Nanobody edits against a FeoA-like domain

The nanobody covered a patch of beta strands and adjoining loops on the ferrous iron transporter FeoA-like domain-containing protein from Clostridia, where isoleucine and leucine side chains lay among glutamines and serines. The structures and binding effects described here were all predicted by computation, and none was measured.

Target sequence: MSHVFSLAKLKIGQIGEIVELKENGKTTIMSEKLGIAKGMSVIVLQQAVDWLVQIGSSQITLSKEMLNNIQVKEANI

Starting nanobody: QVQLQESGGGLVQAGGSLRLSCAASGSTSNIFFTGWYRQAPGKLRELVAAIGNTGLIYYADSVKGRFTISRDNAKNTVYLQMNSLKAEDTAVYYCNAVDIPNDRLKRYWGQGTQVTVSS

A model of the two together, with the target as the first chain:
């Protein structure tokens, strides 16, 4: 079984699959406004104070709090 | 479809330099991330350097100040300039590109090029 972990633990260049979005106002806005959903692929592009990630066709800046609200499993590819 | 071809590997003395090239062909216009990975025998593959479509650059701590990644968009080629090489840099170096067909990330690998740094 694939191990599920916070997006904040994904390494630069590593690809994950979103398995859960923890409910709060910020994740609801991301899902409704940006189309971020369970099953989408994600790759971390930069780990600065806020992280730059590619999710679907969008490059999105996420705070550490937002990263911890997104649960992923490592994608084999 | 994207095809990647690495070149520029070889045998070099410690303290020397090599320049790796990664030439991309096929449907390359949607590549948003290109990285150099390396894998030494018995080790996991590790990301060494990467360049994004906006020009954002990453280096692993072990190579900062010694390696430089760059891109020539006219040639669809990404380069890794490796200076002050150490024995610990000995590995197969792989070029990797990522695009996103149909909202799913797709990753492409080259065949790899051997870099051997002798003491």
């Amino acid at each position: 079984m694939s191990h599920v972990f916070s997006l904040a633990k994904l390494k630069i260049g590593q690809i994950g699959e979103i398995v859960e979005l923890k409910e709060n106002g910020k994740t609801t806005i991301m899902s409704e406004k940006l189309g971020i959903a369970k099953g989408m692929s994600v790759i971390v592009l930069q780990q600065a104070v806020d992280w730059l990630v590619q999710i679907g066709s969008s490059q999105i800046t996420l705070s550490k709090e937002m990263l911890n609200n997104i649960q992923v499993k490592e994608a084999n590819i | 479809q994207v095809q990647l071809q690495e070149s520029g590997g070889g045998l070099v003395q410690a303290g020397g330099s090599l320049r790796l090239s990664c030439a991309a062909s096929g449907s390359t216009s949607n590549i948003f991330f290109t990285g150099w990975y390396r894998q030494a025998p018995g080790k996991l593959r590790e990301l060494v350097a990467a360049i994004g479509n906006t020009g954002l650059i990453y280096y692993a701590d072990s190579v900062k100040g010694r390696f430089t990644i760059s891109r020539d968009n006219a040639k669809n080629t990404v380069y890794l300039q490796m200076n002050s090489l150490k024995a610990e840099d000995t590995a197969v170096y792989y070029c990797n590109a990522v695009d996103i067909p149909n909202d799913r990330l797709k990753r492409y690998w080259g065949q790899g090029t051997q870099v051997t740094v002798s003491s």

Numbering runs sequentially along each chain, without an antibody scheme. At the start, the binder's CDR1 residues F32 and F33 lay over target I43 and L45, while V98 and L105 of CDR3 also reached I43. Binder L47 and Y58 rested against the target's loop residue I12, and binder Y37 and R107 hydrogen-bonded to the backbone of target G13. Each trial was built on, and compared with, the best design so far, called the template.

Trial 1. F32Y, in CDR1, gave a far lower predicted affinity. The phenylalanine had rested against target I43, L45 and Q54, all on strands. Tyrosine adds only a hydroxyl, which may have been too bulky or too polar for that spot, but the variant could not be placed reliably enough to tell.

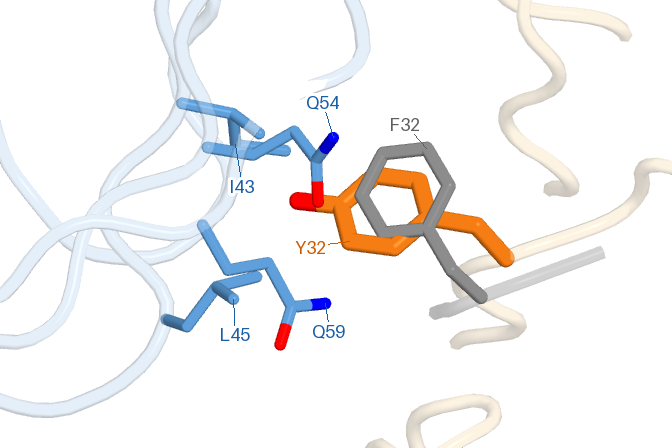
F32Y beside target I43, L45, Q54 and Q59, with the old side chain in gray, the new one in orange and target residues in blue. Only one of the repeated predictions is pictured each time, with dashes for its possible hydrogen bonds; the text counts only contacts that most of the models share.

Trial 2. With F32Q, predicted affinity was again much lower than the template's. No trustworthy binding geometry emerged. A flexible amide is presumably a poor substitute for a nonpolar ring over target I43 and L45, which offer no side-chain hydrogen bonds.

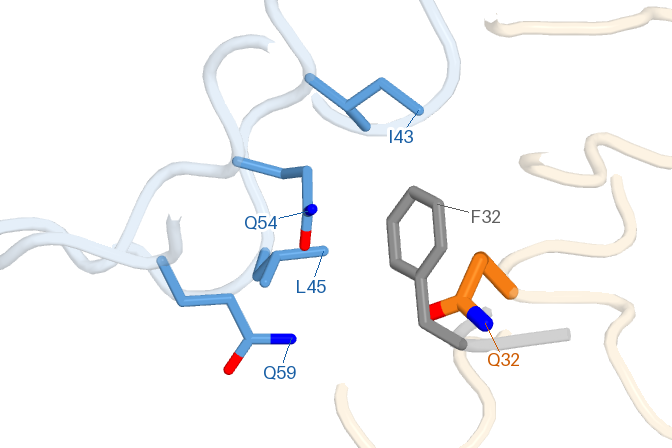
F32Q with target I43, L45, Q54 and Q59.

Trial 3. F32N also lowered predicted affinity sharply. Asparagine is shorter than glutamine and similarly polar, and the complex was again uncertain. Together, these substitutions suggested that polar groups were unwelcome where F32 met the target's hydrocarbon side chains.

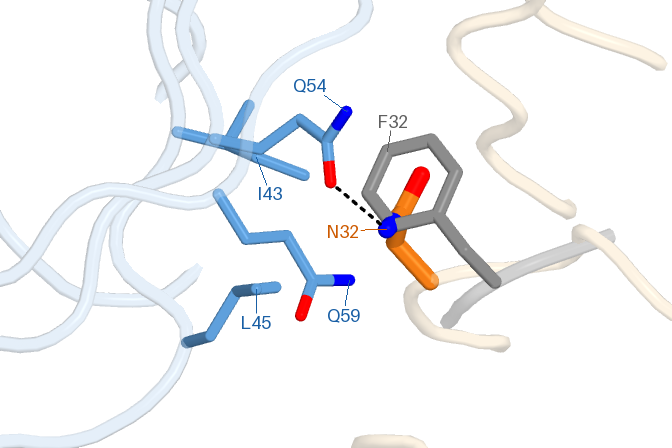
F32N near target I43, L45, Q54 and Q59.

Trial 4. The combination F32L/Y58H/R107K had a lower predicted affinity. Besides replacing the F32 ring, it altered CDR2's contact with target I12 and the CDR3 arginine that bonded to the G13 backbone and leaned on I15. With no dependable model of the new contacts, the loss could not be assigned to any one edit.

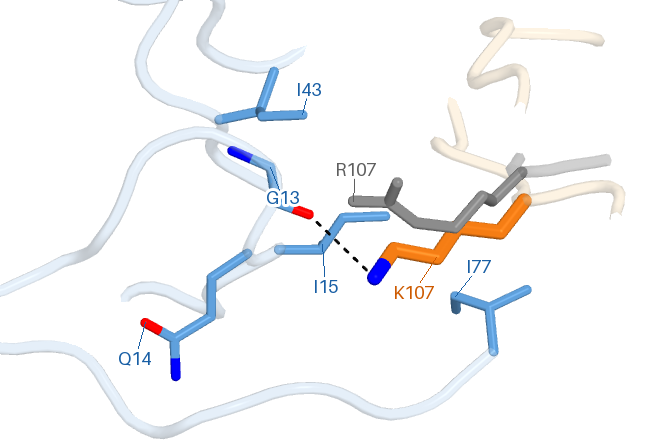
R107K with target G13, Q14, I15, I43 and I77.

Trial 5. For T54S/D103Q/R107H, predicted affinity was lower too. Binder T54 in CDR2 had only grazed target Q59, and D103 in CDR3 had brushed G56 and S57. R107 had the most substantial contacts of the three, but the edits came together and the variant's placement was unclear, so the cause stayed open.

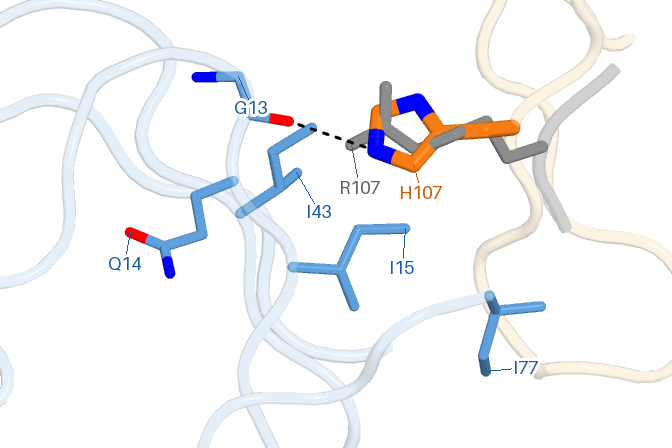
R107H among target G13, Q14, I15, I43 and I77.

Trial 6. R107A raised predicted affinity and became the new template. Alanine gave up the hydrogen bond to target G13 and only skimmed I15 and I77. Elsewhere, however, binder R104 gained a salt bridge to target E17 and a hydrogen bond to the G39 backbone, and binder F33 reached I12. Removing the long arginine plausibly let the nanobody settle into contacts worth more than those it lost.

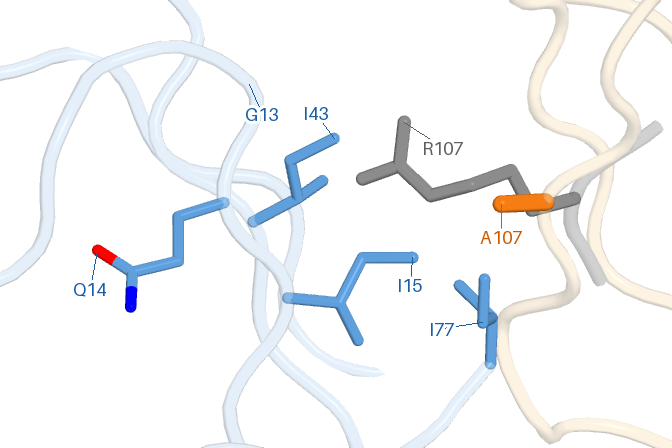
R107A beside target G13, Q14, I15, I43 and I77.

Trial 7. F32I left predicted affinity about unchanged, and the template kept F32. Isoleucine stayed against target Q54 but lost the ring's close contact with I43 and L45. An aromatic ring therefore seemed dispensable here, at least when its replacement was nonpolar.

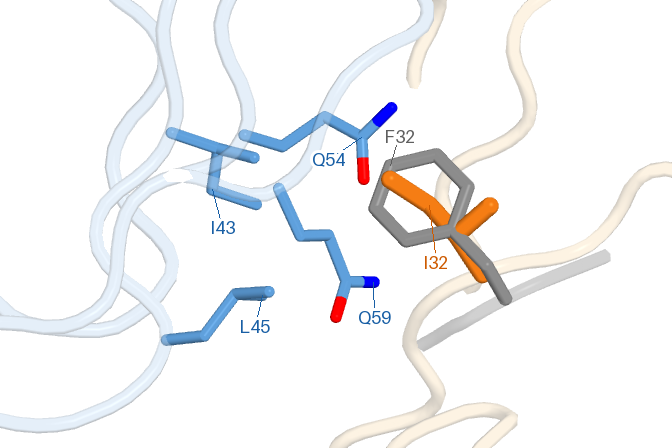
F32I with target I43, L45, Q54 and Q59.

Trial 8. At the next CDR1 position, F33Y lowered predicted affinity. Phenylalanine had spanned target I12, G13, I43 and L45, whereas tyrosine kept only G13 and I43. The template's backbone hydrogen bond from binder L105 to target S41 also disappeared. Making room for the hydroxyl probably shifted the ring and disturbed the fit as far away as CDR3.

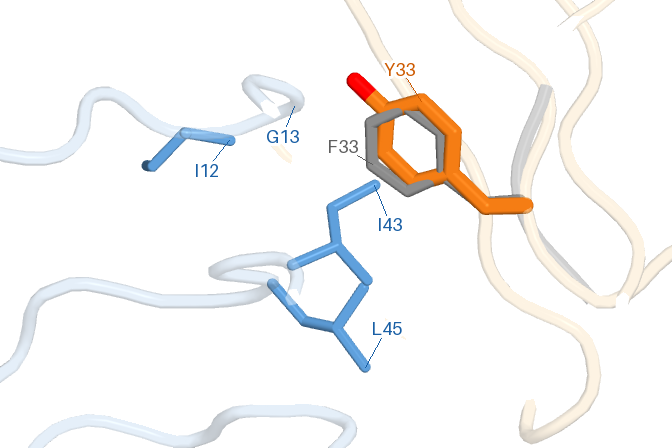
F33Y among target I12, G13, I43 and L45.

Trial 9. N53D, in CDR2, made no appreciable difference to predicted affinity and was not kept. Asparagine and aspartate both made only glancing contact with target Q59. They are nearly the same shape, and the position was apparently peripheral enough to tolerate a charge.

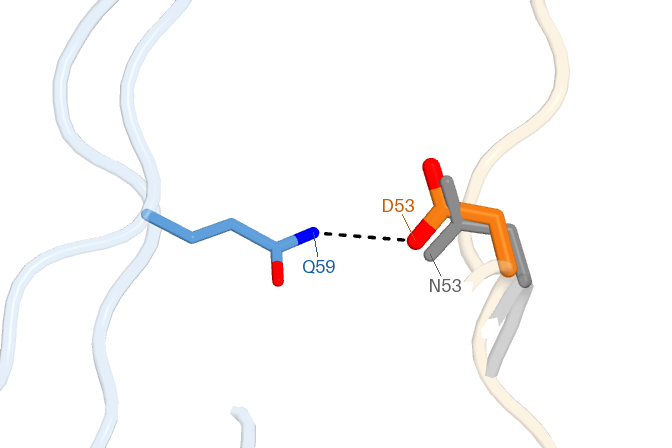
N53D next to target Q59.

Trial 10. After A107E, predicted affinity was far lower. Alanine had sat lightly beside target I15 and I77, and the glutamate variant had no well-defined docking. A carboxylate near two isoleucines could be costly to strip of water, and the longer side chain may have undone the benefit of removing arginine.

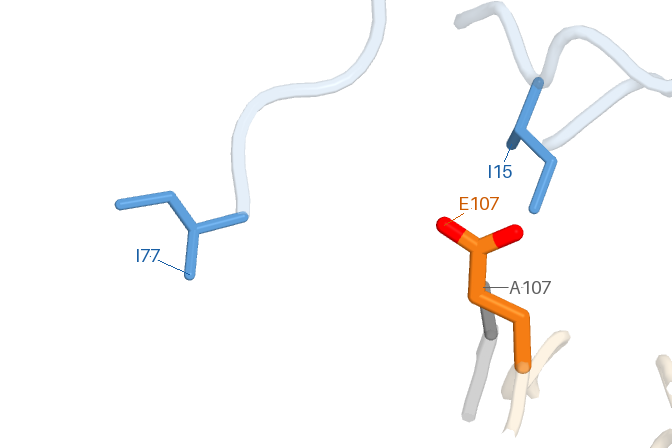
A107E with target I15 and I77.

Trial 11. L105D, in CDR3, drove predicted affinity much lower. Leucine had nestled among target I15, S41, V42 and I43 while its backbone bonded to S41. The new contacts could not be established, but a short, charged side chain would be expected to forfeit that hydrophobic burial.

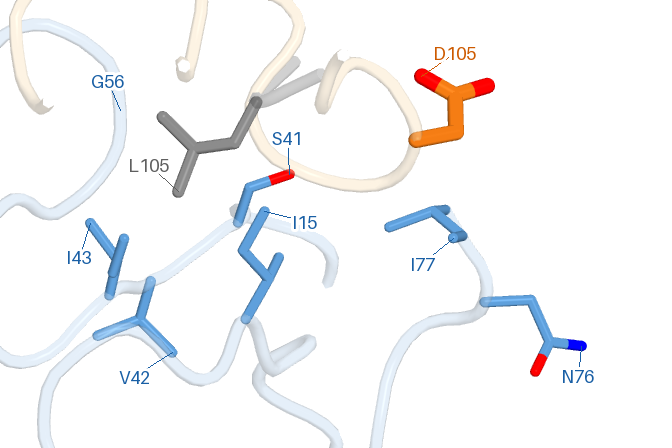
L105D, with the variant laid onto the earlier design's pose, beside target I15, S41, V42, I43, G56, N76 and I77.

Trial 12. F33L/L56T/L105V came out far lower in predicted affinity. Each edit shrank a side chain in contact with the target: F33 over the patch around I43, L56 of CDR2 against L45 and Q46, and L105 across I15 and S41 to I43. Lost nonpolar coverage was a reasonable explanation, though the complex was poorly defined and no edit was isolated.

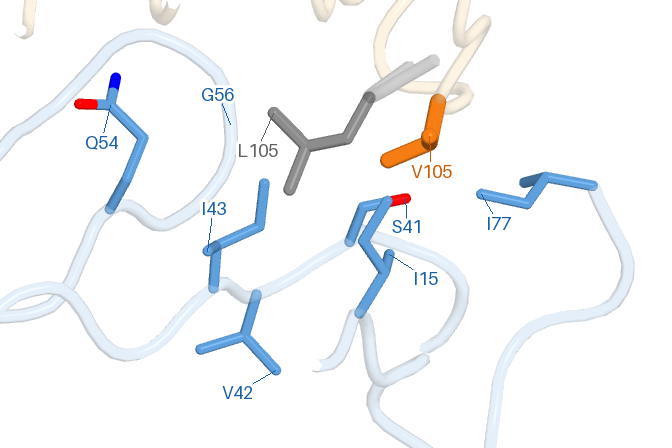
L105V with target I15, S41, V42, I43, Q54, G56 and I77.

Trial 13. F32Y, now on the template carrying A107, once more gave a much lower predicted affinity. F32 had still been lying against target I43, L45 and Q54, and tyrosine again yielded no credible arrangement. The change in CDR3 had evidently not made the hydroxyl acceptable.

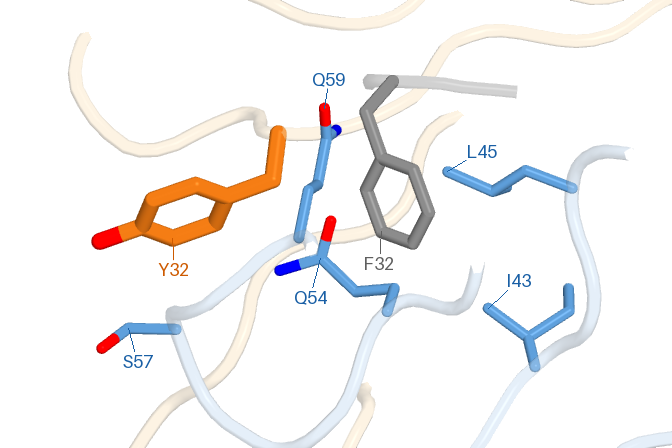
F32Y near target I43, L45, Q54, S57 and Q59.

Trial 14. With F32Y/N53T/R104K, predicted affinity was likewise far lower. Binder N53 had scarcely met target Q59, while R104 had engaged E17 and G39, and the fate of those contacts was unresolved. Since F32Y alone caused a large loss, this trial said little about the other two edits.

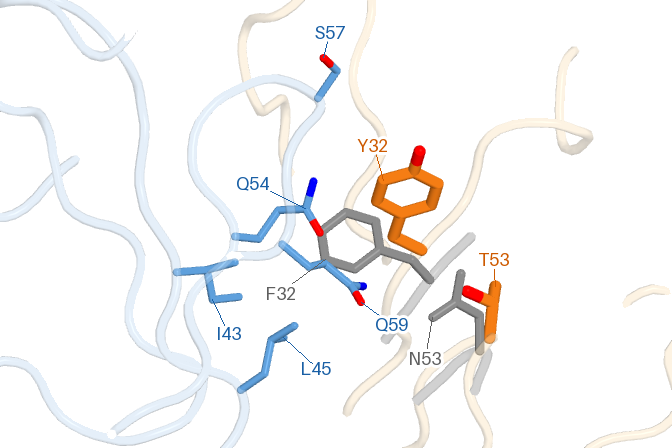
F32Y/N53T with target I43, L45, Q54, S57 and Q59.

Trial 15. I100V, in CDR3, gave a higher predicted affinity and was carried forward. Isoleucine had touched target G56, whereas valine met both G56 and S57, and binder D103 gained a hydrogen bond to S57. Trimming one carbon may have let CDR3 sit closer to this loop of small residues.

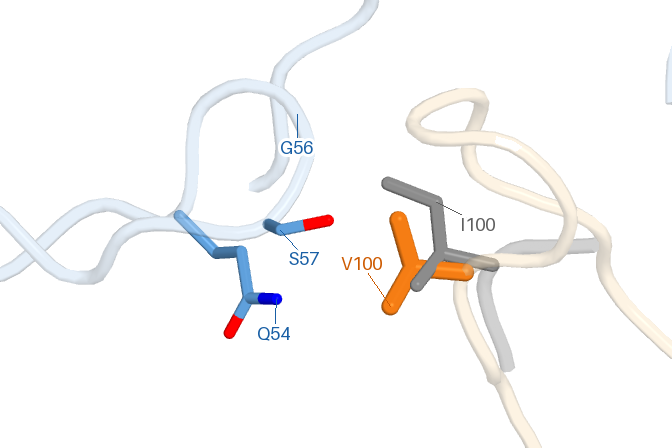
I100V beside target Q54, G56 and S57.

Trial 16. With L56I, predicted affinity held about level, so the template stayed as it was. Both isomers lay against target Q46, suggesting that this CDR2 contact was indifferent to where the side chain branched.

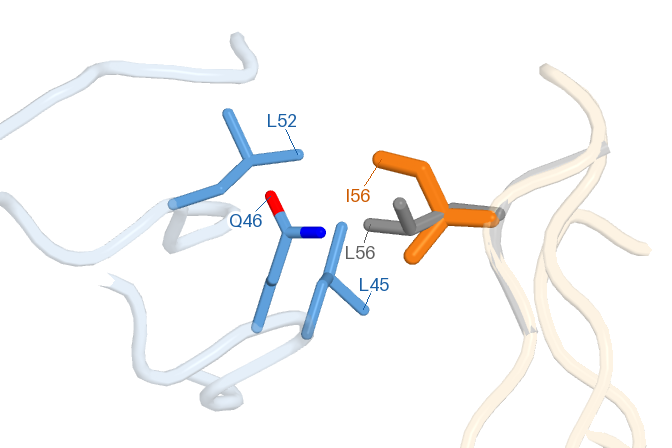
L56I with target L45, Q46 and L52.

Trial 17. F32I/G52T/L56I produced a higher predicted affinity, and all three edits entered the template. In CDR2, G52 had made no lasting contact, but threonine reached target L45, and I56 kept the contact with Q46. Binder I32 only brushed target I43, L45, Q54 and Q59, and V100 lost its contact with G56. Threonine may have covered part of L45 left open by the smaller residue 32. F32I and L56I had each been neutral, but G52T was never tried alone, so the gain belonged to the combination.

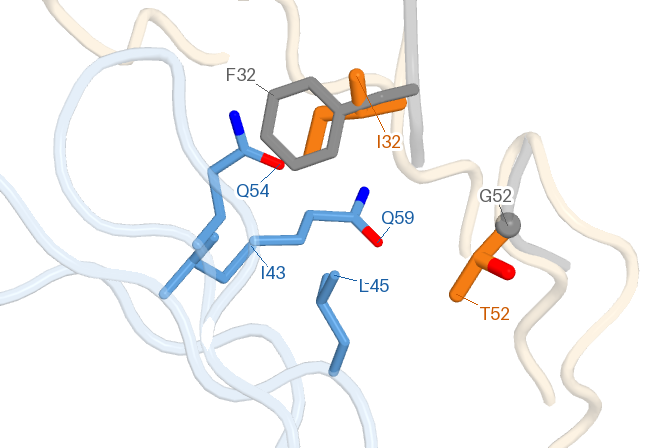
F32I/G52T among target I43, L45, Q54 and Q59.

The best design overall came from trial 17 and carried F32I/G52T/L56I/I100V/R107A. Its predicted affinity was far higher than the starting nanobody's, and its interface was modelled with confidence.

Final nanobody: QVQLQESGGGLVQAGGSLRLSCAASGSTSNIIFTGWYRQAPGKLRELVAAITNTGIIYYADSVKGRFTISRDNAKNTVYLQMNSLKAEDTAVYYCNAVDVPNDRLKAYWGQGTQVTVSS

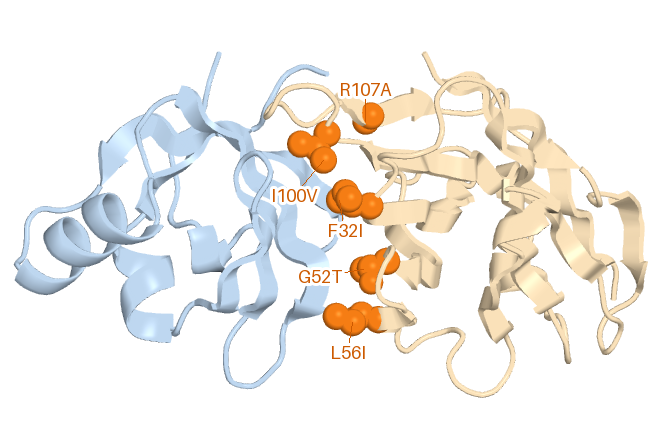
The whole final complex, with the target in pale blue, the binder in pale orange and the side chains that differ from the start as orange spheres.

The predictions favored a binder that covered the target's I12, I15, I43 and L45 with nonpolar groups. Binder F33 and L105 made the broadest contacts, the first suited by a plain aromatic ring and the second by a full-sized aliphatic side chain, with its backbone bonded to target S41. Around them, binder L47 and Y58 covered I12, V98 covered I15 and I43, T52 met L45, and either leucine or isoleucine at 56 served against Q46. Polar residues found partners at the margins, where binder N53 bonded to target Q59 and D103 to S57.

In CDR3, the predictions preferred compact side chains at two positions, valine at 100 and alanine at 107, while position 32 in CDR1 accepted phenylalanine or isoleucine. They argued against a hydroxyl on the ring at 32 or 33, an amide at 32, an acidic residue at 105 or 107, and shrinking 33, 56 and 105 together.